Residue by residue: a minibinder against an Enterococcus helix-turn-helix protein

The target is a helix-turn-helix domain-containing protein from Enterococcus, and the binder is a small helical minibinder.

Target sequence: MNYEFFLSKEDYRSYSLLKYLEASSNLSESISDIQEKLSLSTFLLKKTIDKLKHDLQMFDLEKNFRLTVNELMICLEINGKSSSKALLSRYITDSLSMKMVLAFFQEKYISIENFAEQHHVSYSVAYKVLQGLKRNLKKYQIFFEKRKS

Starting binder sequence: MYKLAKALANMSEEELEKYRELFKASGEDNPEYQEKILKAIIENAPEDEDDKESFAEVLEKALTKILVSESFDFFMAVLRVFSEMKKKEEEAQ

The two are predicted to dock like this:
Amino acid sequence: MNYEFFLSKEDYRSYSLLKYLEASSNLSESISDIQEKLSLSTFLLKKTIDKLKHDLQMFDLEKNFRLTVNELMICLEINGKSSSKALLSRYITDSLSMKMVLAFFQEKYISIENFAEQHHVSYSVAYKVLQGLKRNLKKYQIFFEKRKS
Amino acid sequence: MYKLAKALANMSEEELEKYRELFKASGEDNPEYQEKILKAIIENAPEDEDDKESFAEVLEKALTKILVSESFDFFMAVLRVFSEMKKKEEEAQ
């Protein structure tokens, strides 16, 4: 999964839904086909639709992408030359994982305390992000060093 | 590291795809070949005269573009090269 490293499960589901609809020949798919393709329960699909609509509004993409939902189908309207990659780009740049990668290249060492304060998250959240990065990057021989304090 | 990040950040999707295919053509992880490709990217980059973007801004653009447009293997190869460049710069101090 190419993006799991940088996206929450919720962000990934939201992006996957938009991408799937974008790739469909009629920009529309039945609810059952979406659930099968994306492996989503009815509950998770409803949450994903609501999140996608919200995030399109928050990222000022609602004029490019409009969803119409009924009991049977989801339909996508695309205005202009927009791509689902615009949404993905916003999820990636907003992710704590990407922000921590960038901090590594801007500083000799990463301070978890300073990172947490700068990005308005708990020390525990920032620590989990660092541990996830270290685990996933180790198999590619990429090592980030942190300061003791 | 700035010049490489800048070249990647400003590269067209068509050019990026060409370099991605060159990375794939090796078939396997080949750091020496990958470094050669990235050096070519720097050498063929347009001369920059007036650049007001910080390294952080340029790096974010480059890494995000590669991640959304290319395979994860290409992204990781580029990230590894930047990590090696950082190490070499720190050792030289």

Every structure here, and every call of stronger or weaker binding, is a computer prediction that no experiment has checked.

1. The first mutant was L59W/L67I, with both swaps on the binder's helix 4. In the parent, Leu59 packed against the target's Leu102 and Phe105, while Leu67 sat against Tyr3, Phe6 and Ile92. With L59W/L67I on the binder, predicted binding went down against the parent, by a plain margin. Trp59 kept Phe105 but lost Leu102, and Ile67 held all of its old contacts. Lys86 gained a hydrogen bond to the backbone of Phe104 but lost its packing on Phe105, and on helix 5 Phe72 let go of Tyr140 and Phe75 of Met98. The bulk of tryptophan may have disturbed the fit around it. The parent stayed as it was.

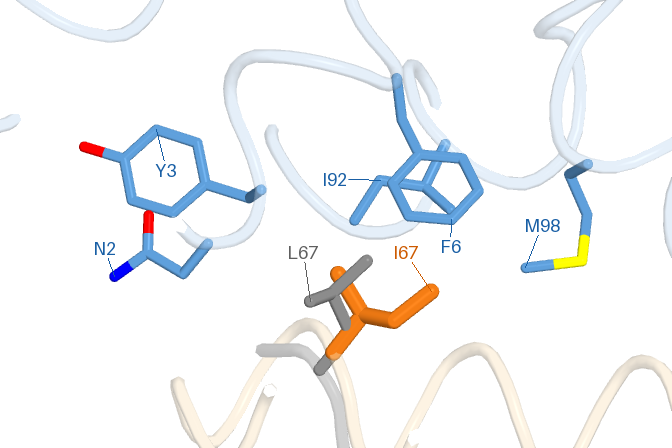
Close-up of L67I, with the old side chain in gray, the new one in orange and the target's Tyr3, Phe6 and Ile92 among the residues in blue. The close-ups each come from a single predicted structure, whose polar contacts are dashed; only those that persist from model to model count as bonds in the text.

2. Next came M1V/L67W/R80V/K86V. Met1, in a loop, only grazed the target's Phe105, and Leu67 packed on Tyr3, Phe6 and Ile92. On helix 5, Arg80 lay against Ile142, and Lys86 packed on Phe104 and Phe105 while its side chain hydrogen-bonded to the backbone of Glu107. For this mutant, the predicted affinity declined sharply. The model could not settle on a placement for the binder, so there are no new contacts to read. One likely factor is Trp67, which is far larger than the leucine it replaced. None of the four swaps was kept.

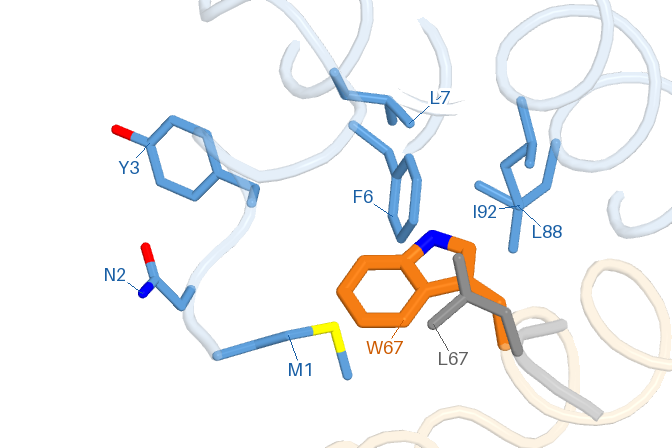
Close-up of L67W, with the target's Tyr3, Phe6, Leu88 and Ile92 among the residues drawn.

3. L63T/V68F/F72Y/F75W changed two residues on each of the two binding helices. On helix 4, Leu63 packed on the target's Met98, and Val68 on Leu88 and Ser89. On helix 5, Phe72 touched Asn2 and Tyr140, and Phe75 touched Phe6 and Met98. Carrying these four swaps, the binder was predicted to bind far worse than the parent. Again no trustworthy docked arrangement emerged. Thr63 is smaller and more polar than leucine, so it probably offered Met98 a poorer partner, though the other three swaps may matter as much. The parent was unchanged.

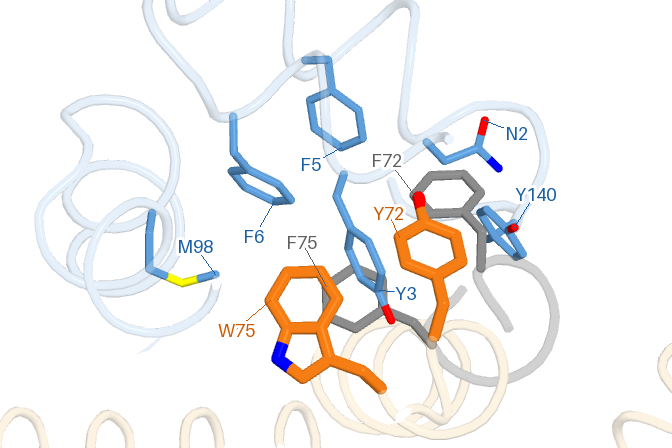
Close-up of F72Y and F75W, with the target's Asn2, Phe6, Met98 and Tyr140 among the residues drawn.

4. F55D/F72Q replaced two aromatic residues with polar ones. Phe55, on helix 4, packed on the target's Phe105; Phe72, on helix 5, packed on Asn2 and Tyr140. There is reason to expect that F55D/F72Q makes binding to the target much weaker. The predicted complex lost its definition, leaving no contacts to compare. The probable reason is polarity: a charged aspartate is a poor match for the ring of Phe105, and glutamine has no ring to offer Tyr140. Both swaps were dropped.

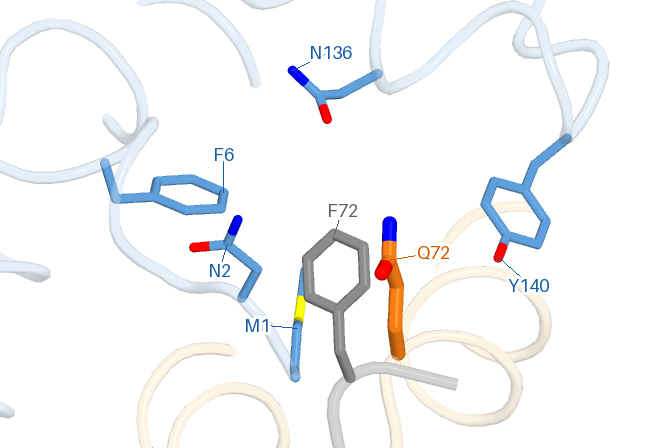
Close-up of F72Q, with the target's Asn2, Phe6 and Tyr140 among the residues drawn.

5. M1F/L59V/L67D/R80Y returned to four positions already seen. In the parent, Met1 brushed the target's Phe105, Leu59 packed on Leu102 and Phe105, Leu67 on Tyr3, Phe6 and Ile92, and Arg80 on Ile142. With these swaps on the binder, predicted binding was far down against the parent. The model gave no dependable pose. Asp67 is the likeliest culprit, since it puts a negative charge where leucine had met a largely hydrophobic patch, but the mutant cannot prove it. The parent carried on.

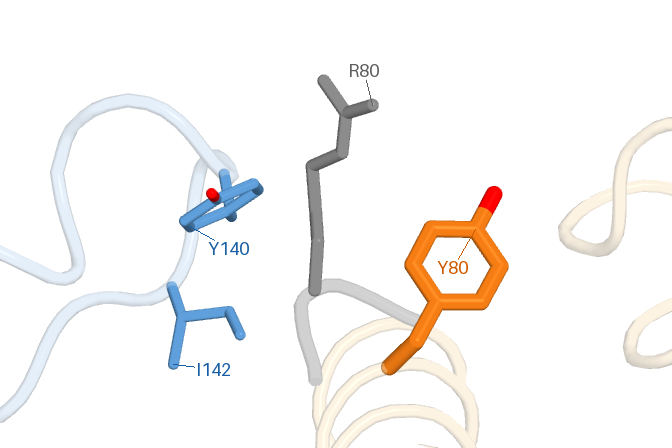
Close-up of R80Y, with the target's Tyr140 and Ile142 drawn.

6. E60K/L63Y/F75M/F82Y came next. On helix 4, Glu60 packed on the target's Thr93 and Leu102, and Leu63 on Met98. On helix 5, Phe75 packed on Phe6 and Met98, and Phe82 on Phe105. For this mutant, the predicted affinity fell a long way. Where the binder would sit became unclear. Met75 lacks the aromatic ring that had faced Phe6, which may have contributed, but four simultaneous swaps leave the blame shared. None was carried forward.

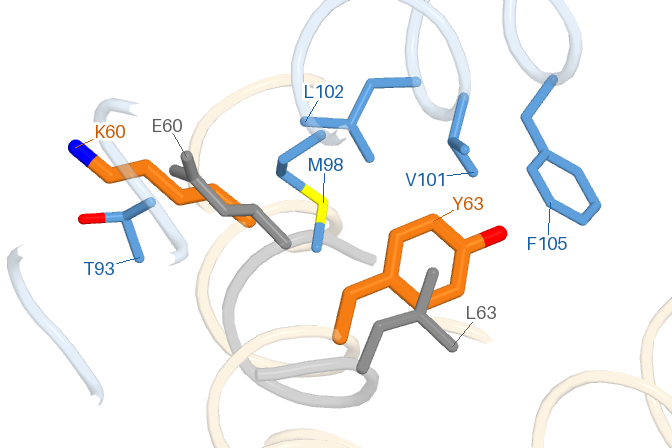
Close-up of L63Y and E60K, with the target's Thr93, Met98, Leu102 and Phe105 among the residues drawn.

7. L59I/E60H changed two neighbors on helix 4. Leu59 packed on the target's Leu102 and Phe105, and Glu60 on Thr93 and Leu102. Carrying L59I/E60H, the binder was predicted to bind far worse than the parent. Yet Ile59 and His60 touched the same target residues as before. The losses were nearby: Phe55 came away from Phe105, and Thr64 from Ser89 and Thr93. The new side chains differ in shape, and His60 lacks glutamate's negative charge, so the helix may have settled less well. Even so, the contacts do not fully explain so large a drop. The parent stood.

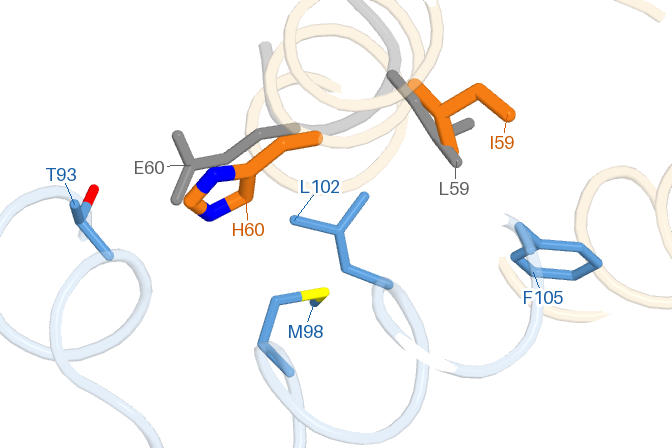
Close-up of E60H and L59I, with the target's Thr93, Met98, Leu102 and Phe105 drawn.

8. F55H/L59F/S69D/F72E again spanned both helices. Phe55 packed on the target's Phe105, Leu59 on Leu102 and Phe105, and Phe72 on Asn2 and Tyr140, while Ser69 came only lightly near Lys85. There is reason to expect that this combination makes binding much weaker. No reliable pose was left to inspect. Asp69 might have suited the positive Lys85, but Glu72 put a charge where an aromatic ring had been, and that probably cost more. All four swaps were set aside.

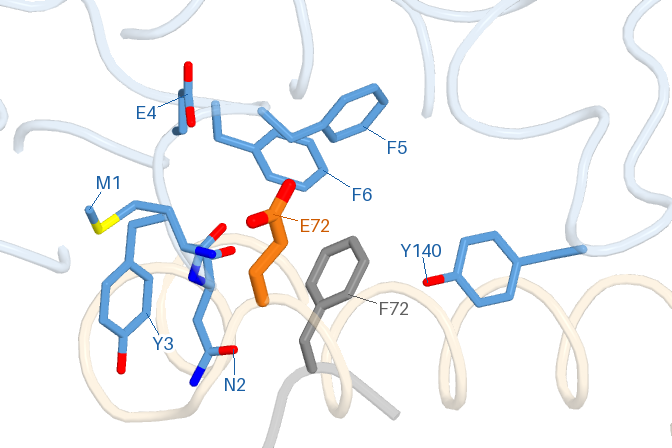
Close-up of F72E, the mutant laid onto the earlier design's pose, with the target's Asn2, Tyr3, Phe6 and Tyr140 among the residues drawn.

9. E70Q/F82M paired a loop residue with one on helix 5. Glu70 had no lasting contact with the target, while Phe82 packed on Phe105. With E70Q/F82M on the binder, predicted binding was far up against the parent. Gln70 still made no steady contact, Met82 still packed on Phe105, and Ala56 lost its touch on Gln106. Methionine is more flexible than phenylalanine and may fit against Phe105 more easily, but the contacts do not account for the size of the gain, and the two swaps were not separated. Both were kept, making this mutant the new parent.

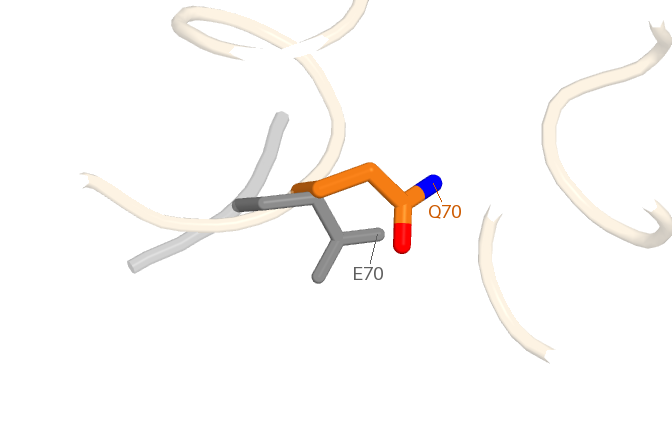
Close-up of E70Q, with no target residue near enough to be drawn.

10. M1L/F55Y was built on that new parent. Met1 now had no steady contact, and Phe55 packed on the target's Phe105. For M1L/F55Y, the predicted affinity declined plainly. Leu1 grazed Phe105, while Tyr55 packed on Gln106 instead. Tyrosine's hydroxyl makes it more polar than phenylalanine, which may have made it a less comfortable partner for Phe105. The parent kept Met1 and Phe55.

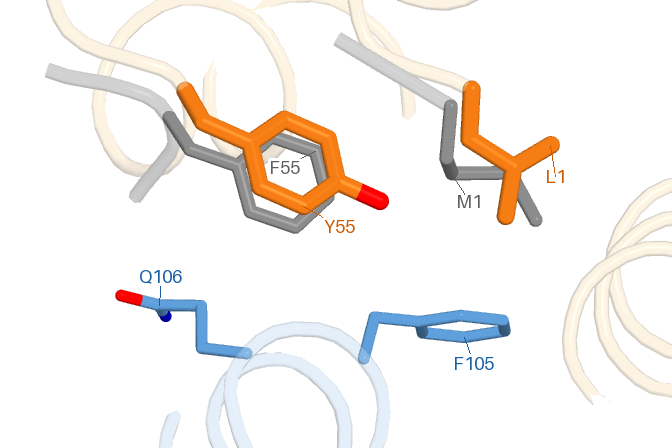
Close-up of F55Y and M1L, with the target's Phe105 and Gln106 drawn.

11. A56S/L63V/V68Q/S83I followed. On helix 4, Ala56 lightly touched the target's Leu102 and Gln106, Leu63 lightly touched Met98, Val101 and Leu102, and Val68 packed on Lys85, Leu88 and Ser89. On helix 5, Ser83 skimmed Phe104, Phe105, Ile142 and Phe143. Carrying these swaps, the binder was predicted to bind worse than the parent. That came despite real gains: Ser56 hydrogen-bonded to Gln106, Gln68 hydrogen-bonded to Ser89, and Ile83 packed on Phe104, Phe105 and Phe144. Against that, Glu60 lost Leu102, Thr64 lost Thr93 and Leu67 lost Tyr3. Gln68 is more polar than valine and no longer packed on Leu88, a possible reason the new hydrogen bonds did not pay off. The parent was retained.

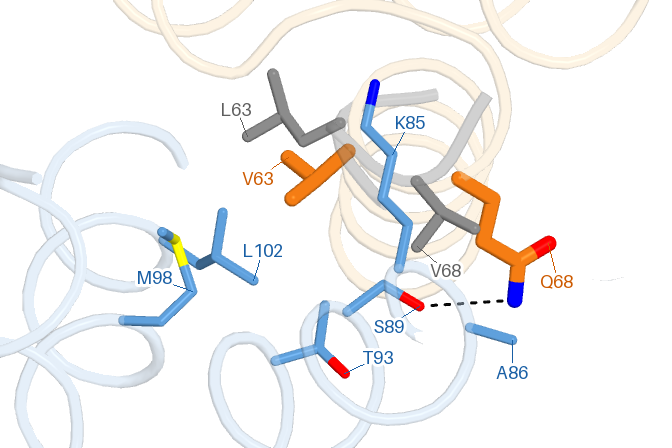
Close-up of V68Q and L63V, the old binder laid onto the new pose, with the target's Lys85, Ser89, Met98 and Leu102 among the residues drawn.

12. E13D/E28K/T64K/F75L mixed distant and interface positions. Glu13 and Glu28 had no steady contact with the target. Thr64 packed on Ser89 and Thr93, and Phe75 on Phe6 and Met98. There is reason to expect that this mutant binds the target more weakly, by a plain margin. The whole binder shifted. Lys64 kept only Thr93, and Leu75 merely grazed Met98. Met1 gained Phe105, Ala56 gained Gln106 and Leu63 gained Leu102, while Phe55 lost Phe105, Glu60 lost Thr93 and Leu67 lost Tyr3. Leucine is smaller than phenylalanine and has no ring, so it probably filled the space by Phe6 less well. The parent remained in place.

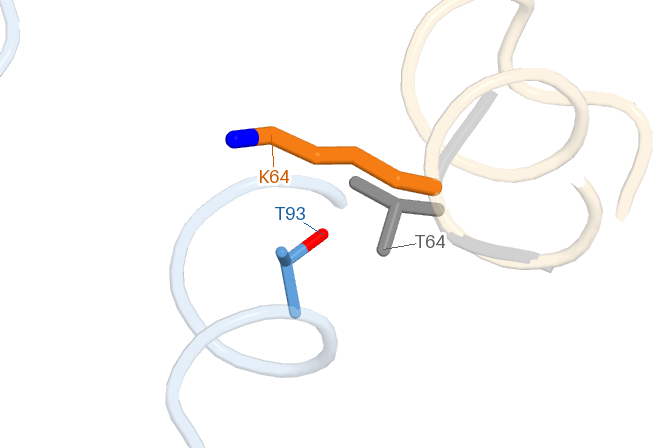
Close-up of T64K, the old binder laid onto the new pose, with the target's Thr93 drawn.

13. R20I/A56G/L63F/V68R was next. Arg20, on helix 2, had no steady target contact. Ala56 and Leu63 touched their surroundings lightly, the first at Leu102 and Gln106, the second at Met98, Val101 and Leu102. Val68 packed on Lys85, Leu88 and Ser89. With these four swaps on the binder, predicted binding was up against the parent. The pose shifted, and Phe63 now packed firmly on Leu102 and Phe105. Arg68 packed on Arg90 despite their like charges. Met1 gained Phe105, and Leu67 gained Thr93 and a hydrogen bond from its own backbone to Ser89. Glu60 lost Thr93, Thr64 lost Ser89 and Leu67 lost Tyr3. The larger, aromatic Phe63 is a plausible contributor, though nothing here isolates it. All four swaps joined E70Q/F82M in the new parent.

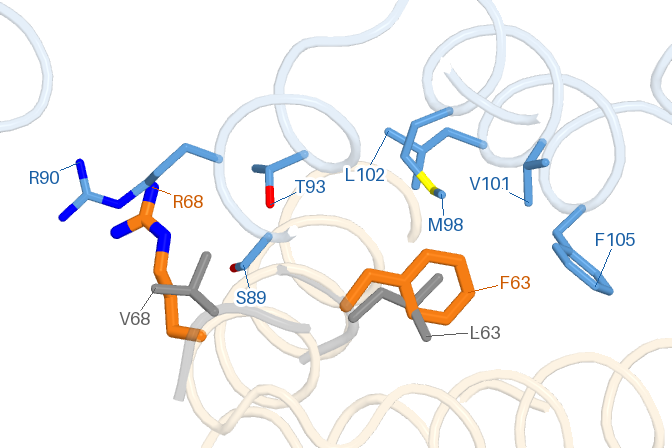
Close-up of V68R and L63F, the old binder laid onto the new pose, with the target's Arg90, Met98, Leu102 and Phe105 among the residues drawn.

14. T64Q/F72K/L79W/E90Q tested that parent. Thr64 packed on the target's Thr93. Phe72 now packed on Tyr3, Lys85, Leu88, Ser89 and Ile92, and Leu79, also on helix 5, on Val101, Phe105 and Ile142. Glu90 passed close to Lys108. For this mutant, the predicted affinity dropped steeply. The model could no longer place the binder with any certainty. Lys72 would bring a positive charge toward the target's own Lys85 and into a mostly hydrophobic patch, a likely source of trouble. The parent was untouched.

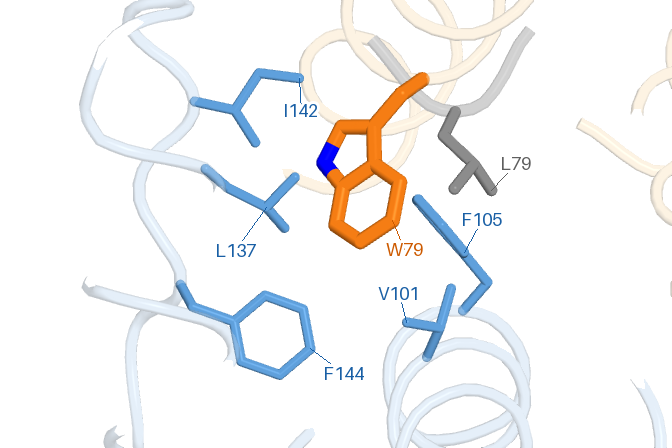
Close-up of L79W, with the target's Val101, Phe105 and Ile142 among the residues drawn.

15. L22E/R68A had one swap away from the interface and one within it. Leu22, on helix 2, had no steady target contact, while Arg68 packed on the like-charged Arg90. Carrying L22E/R68A, the binder was predicted to bind about as well as the parent. Glu22 still touched nothing steadily, and Ala68 only brushed Ser89. Arginine's packing and its repulsion from Arg90 may roughly cancel, so that losing both changed little. With no gain, the parent kept Leu22 and Arg68.

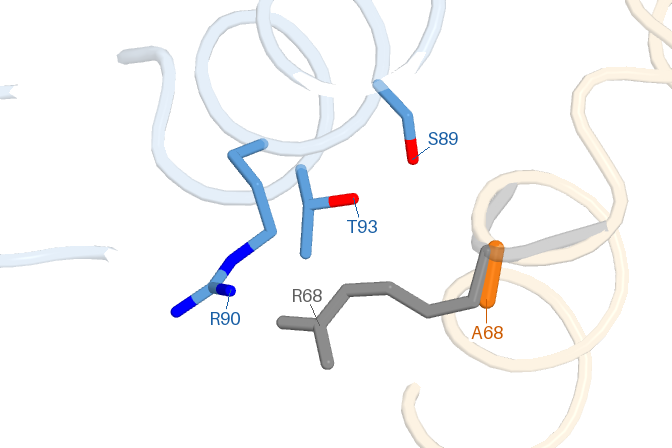
Close-up of R68A, with the target's Ser89, Arg90 and Thr93 drawn.

16. L59P/F75L touched both binding helices. Leu59 packed on the target's Leu102 and Phe105, and Phe75 on Met98. There is reason to expect that L59P/F75L makes binding much weaker. The pose moved, Pro59 barely reached Leu102, and Leu75 had no steady contact. Arg68 also lost Arg90, and Gln70 lost Ala86. Proline tends to disrupt helices, which probably hurt in the middle of helix 4, although F75L may have added to the damage. The parent was kept.

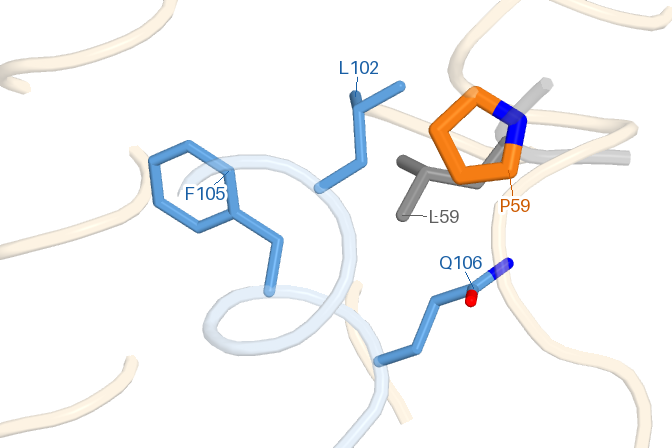
Close-up of L59P, with the target's Leu102, Phe105 and Gln106 drawn.

17. The last mutant was R68P/F72Y/L79F/K86S. Arg68 packed on the target's Arg90, Phe72 on Tyr3, Lys85, Leu88, Ser89 and Ile92, and Leu79 on Val101, Phe105 and Ile142. Lys86 packed on Phe104 and Phe105, with its side chain hydrogen-bonded to the backbone of Glu107. With these swaps on the binder, predicted binding was far down against the parent. No clear pose survived. Ser86 is much shorter than lysine and probably could not replace its contacts, though any of the other swaps could share the blame. None was kept.

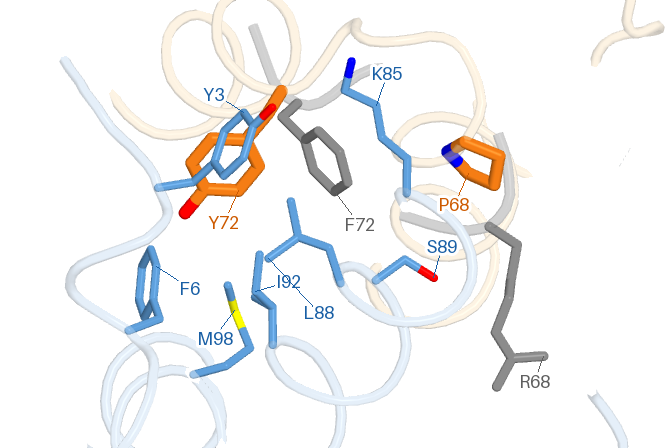
Close-up of F72Y and R68P, with the target's Tyr3, Lys85, Leu88 and Ile92 among the residues drawn.

The best design overall was therefore the mutant from paragraph 13, which carries R20I/A56G/L63F/V68R/E70Q/F82M relative to the start. It is predicted to bind far better than the starting binder.

Final binder sequence: MYKLAKALANMSEEELEKYIELFKASGEDNPEYQEKILKAIIENAPEDEDDKESFGEVLEKAFTKILRSQSFDFFMAVLRVMSEMKKKEEEAQ

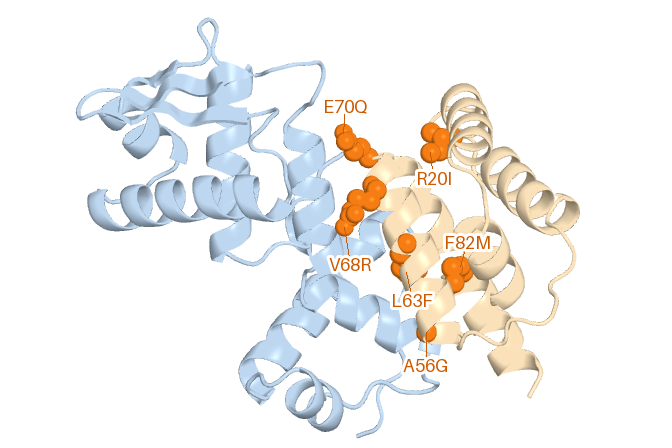
The whole final complex, target in pale blue and binder in pale orange, with the side chains that differ from the start shown as orange spheres.

What does this target want from a binder? The predictions favor two helices that lay hydrophobic side chains over a largely hydrophobic surface. On helix 4, Leu59 and Phe63 cover the target's Leu102 and Phe105, and Leu67 meets Ile92 and Thr93. On helix 5, Phe72 reaches from Tyr3 to Ile92, Phe75 covers Met98, Leu79 spans Val101, Phe105 and Ile142, and Met82 adds to the cover on Phe105.

Positions 59, 67, 72, 75 and 79 look demanding: every replacement tried there came in a mutant predicted to bind worse. Keep leucine at 59, 67 and 79, and phenylalanine at 72 and 75. Phenylalanine is also the safer choice at 55. Position 63 seems to like a large, purely hydrophobic side chain, since phenylalanine appeared in an improved mutant, while threonine, valine and tyrosine appeared in weaker ones. At 82, methionine is favored.

A few polar residues also seem worth keeping. Lys86 both packs and hydrogen-bonds, and neither valine nor serine came with a good result. Glu60 and Thr64 are best left alone too. Position 68 looks more forgiving, as arginine and alanine were predicted to perform alike.

Avoid charged residues in the hydrophobic patches, proline within the binding helices, and swaps that merely look similar, such as isoleucine for leucine at 59. Because every mutant changed at least two residues, these are leanings rather than rules, and single swaps would be the way to test them.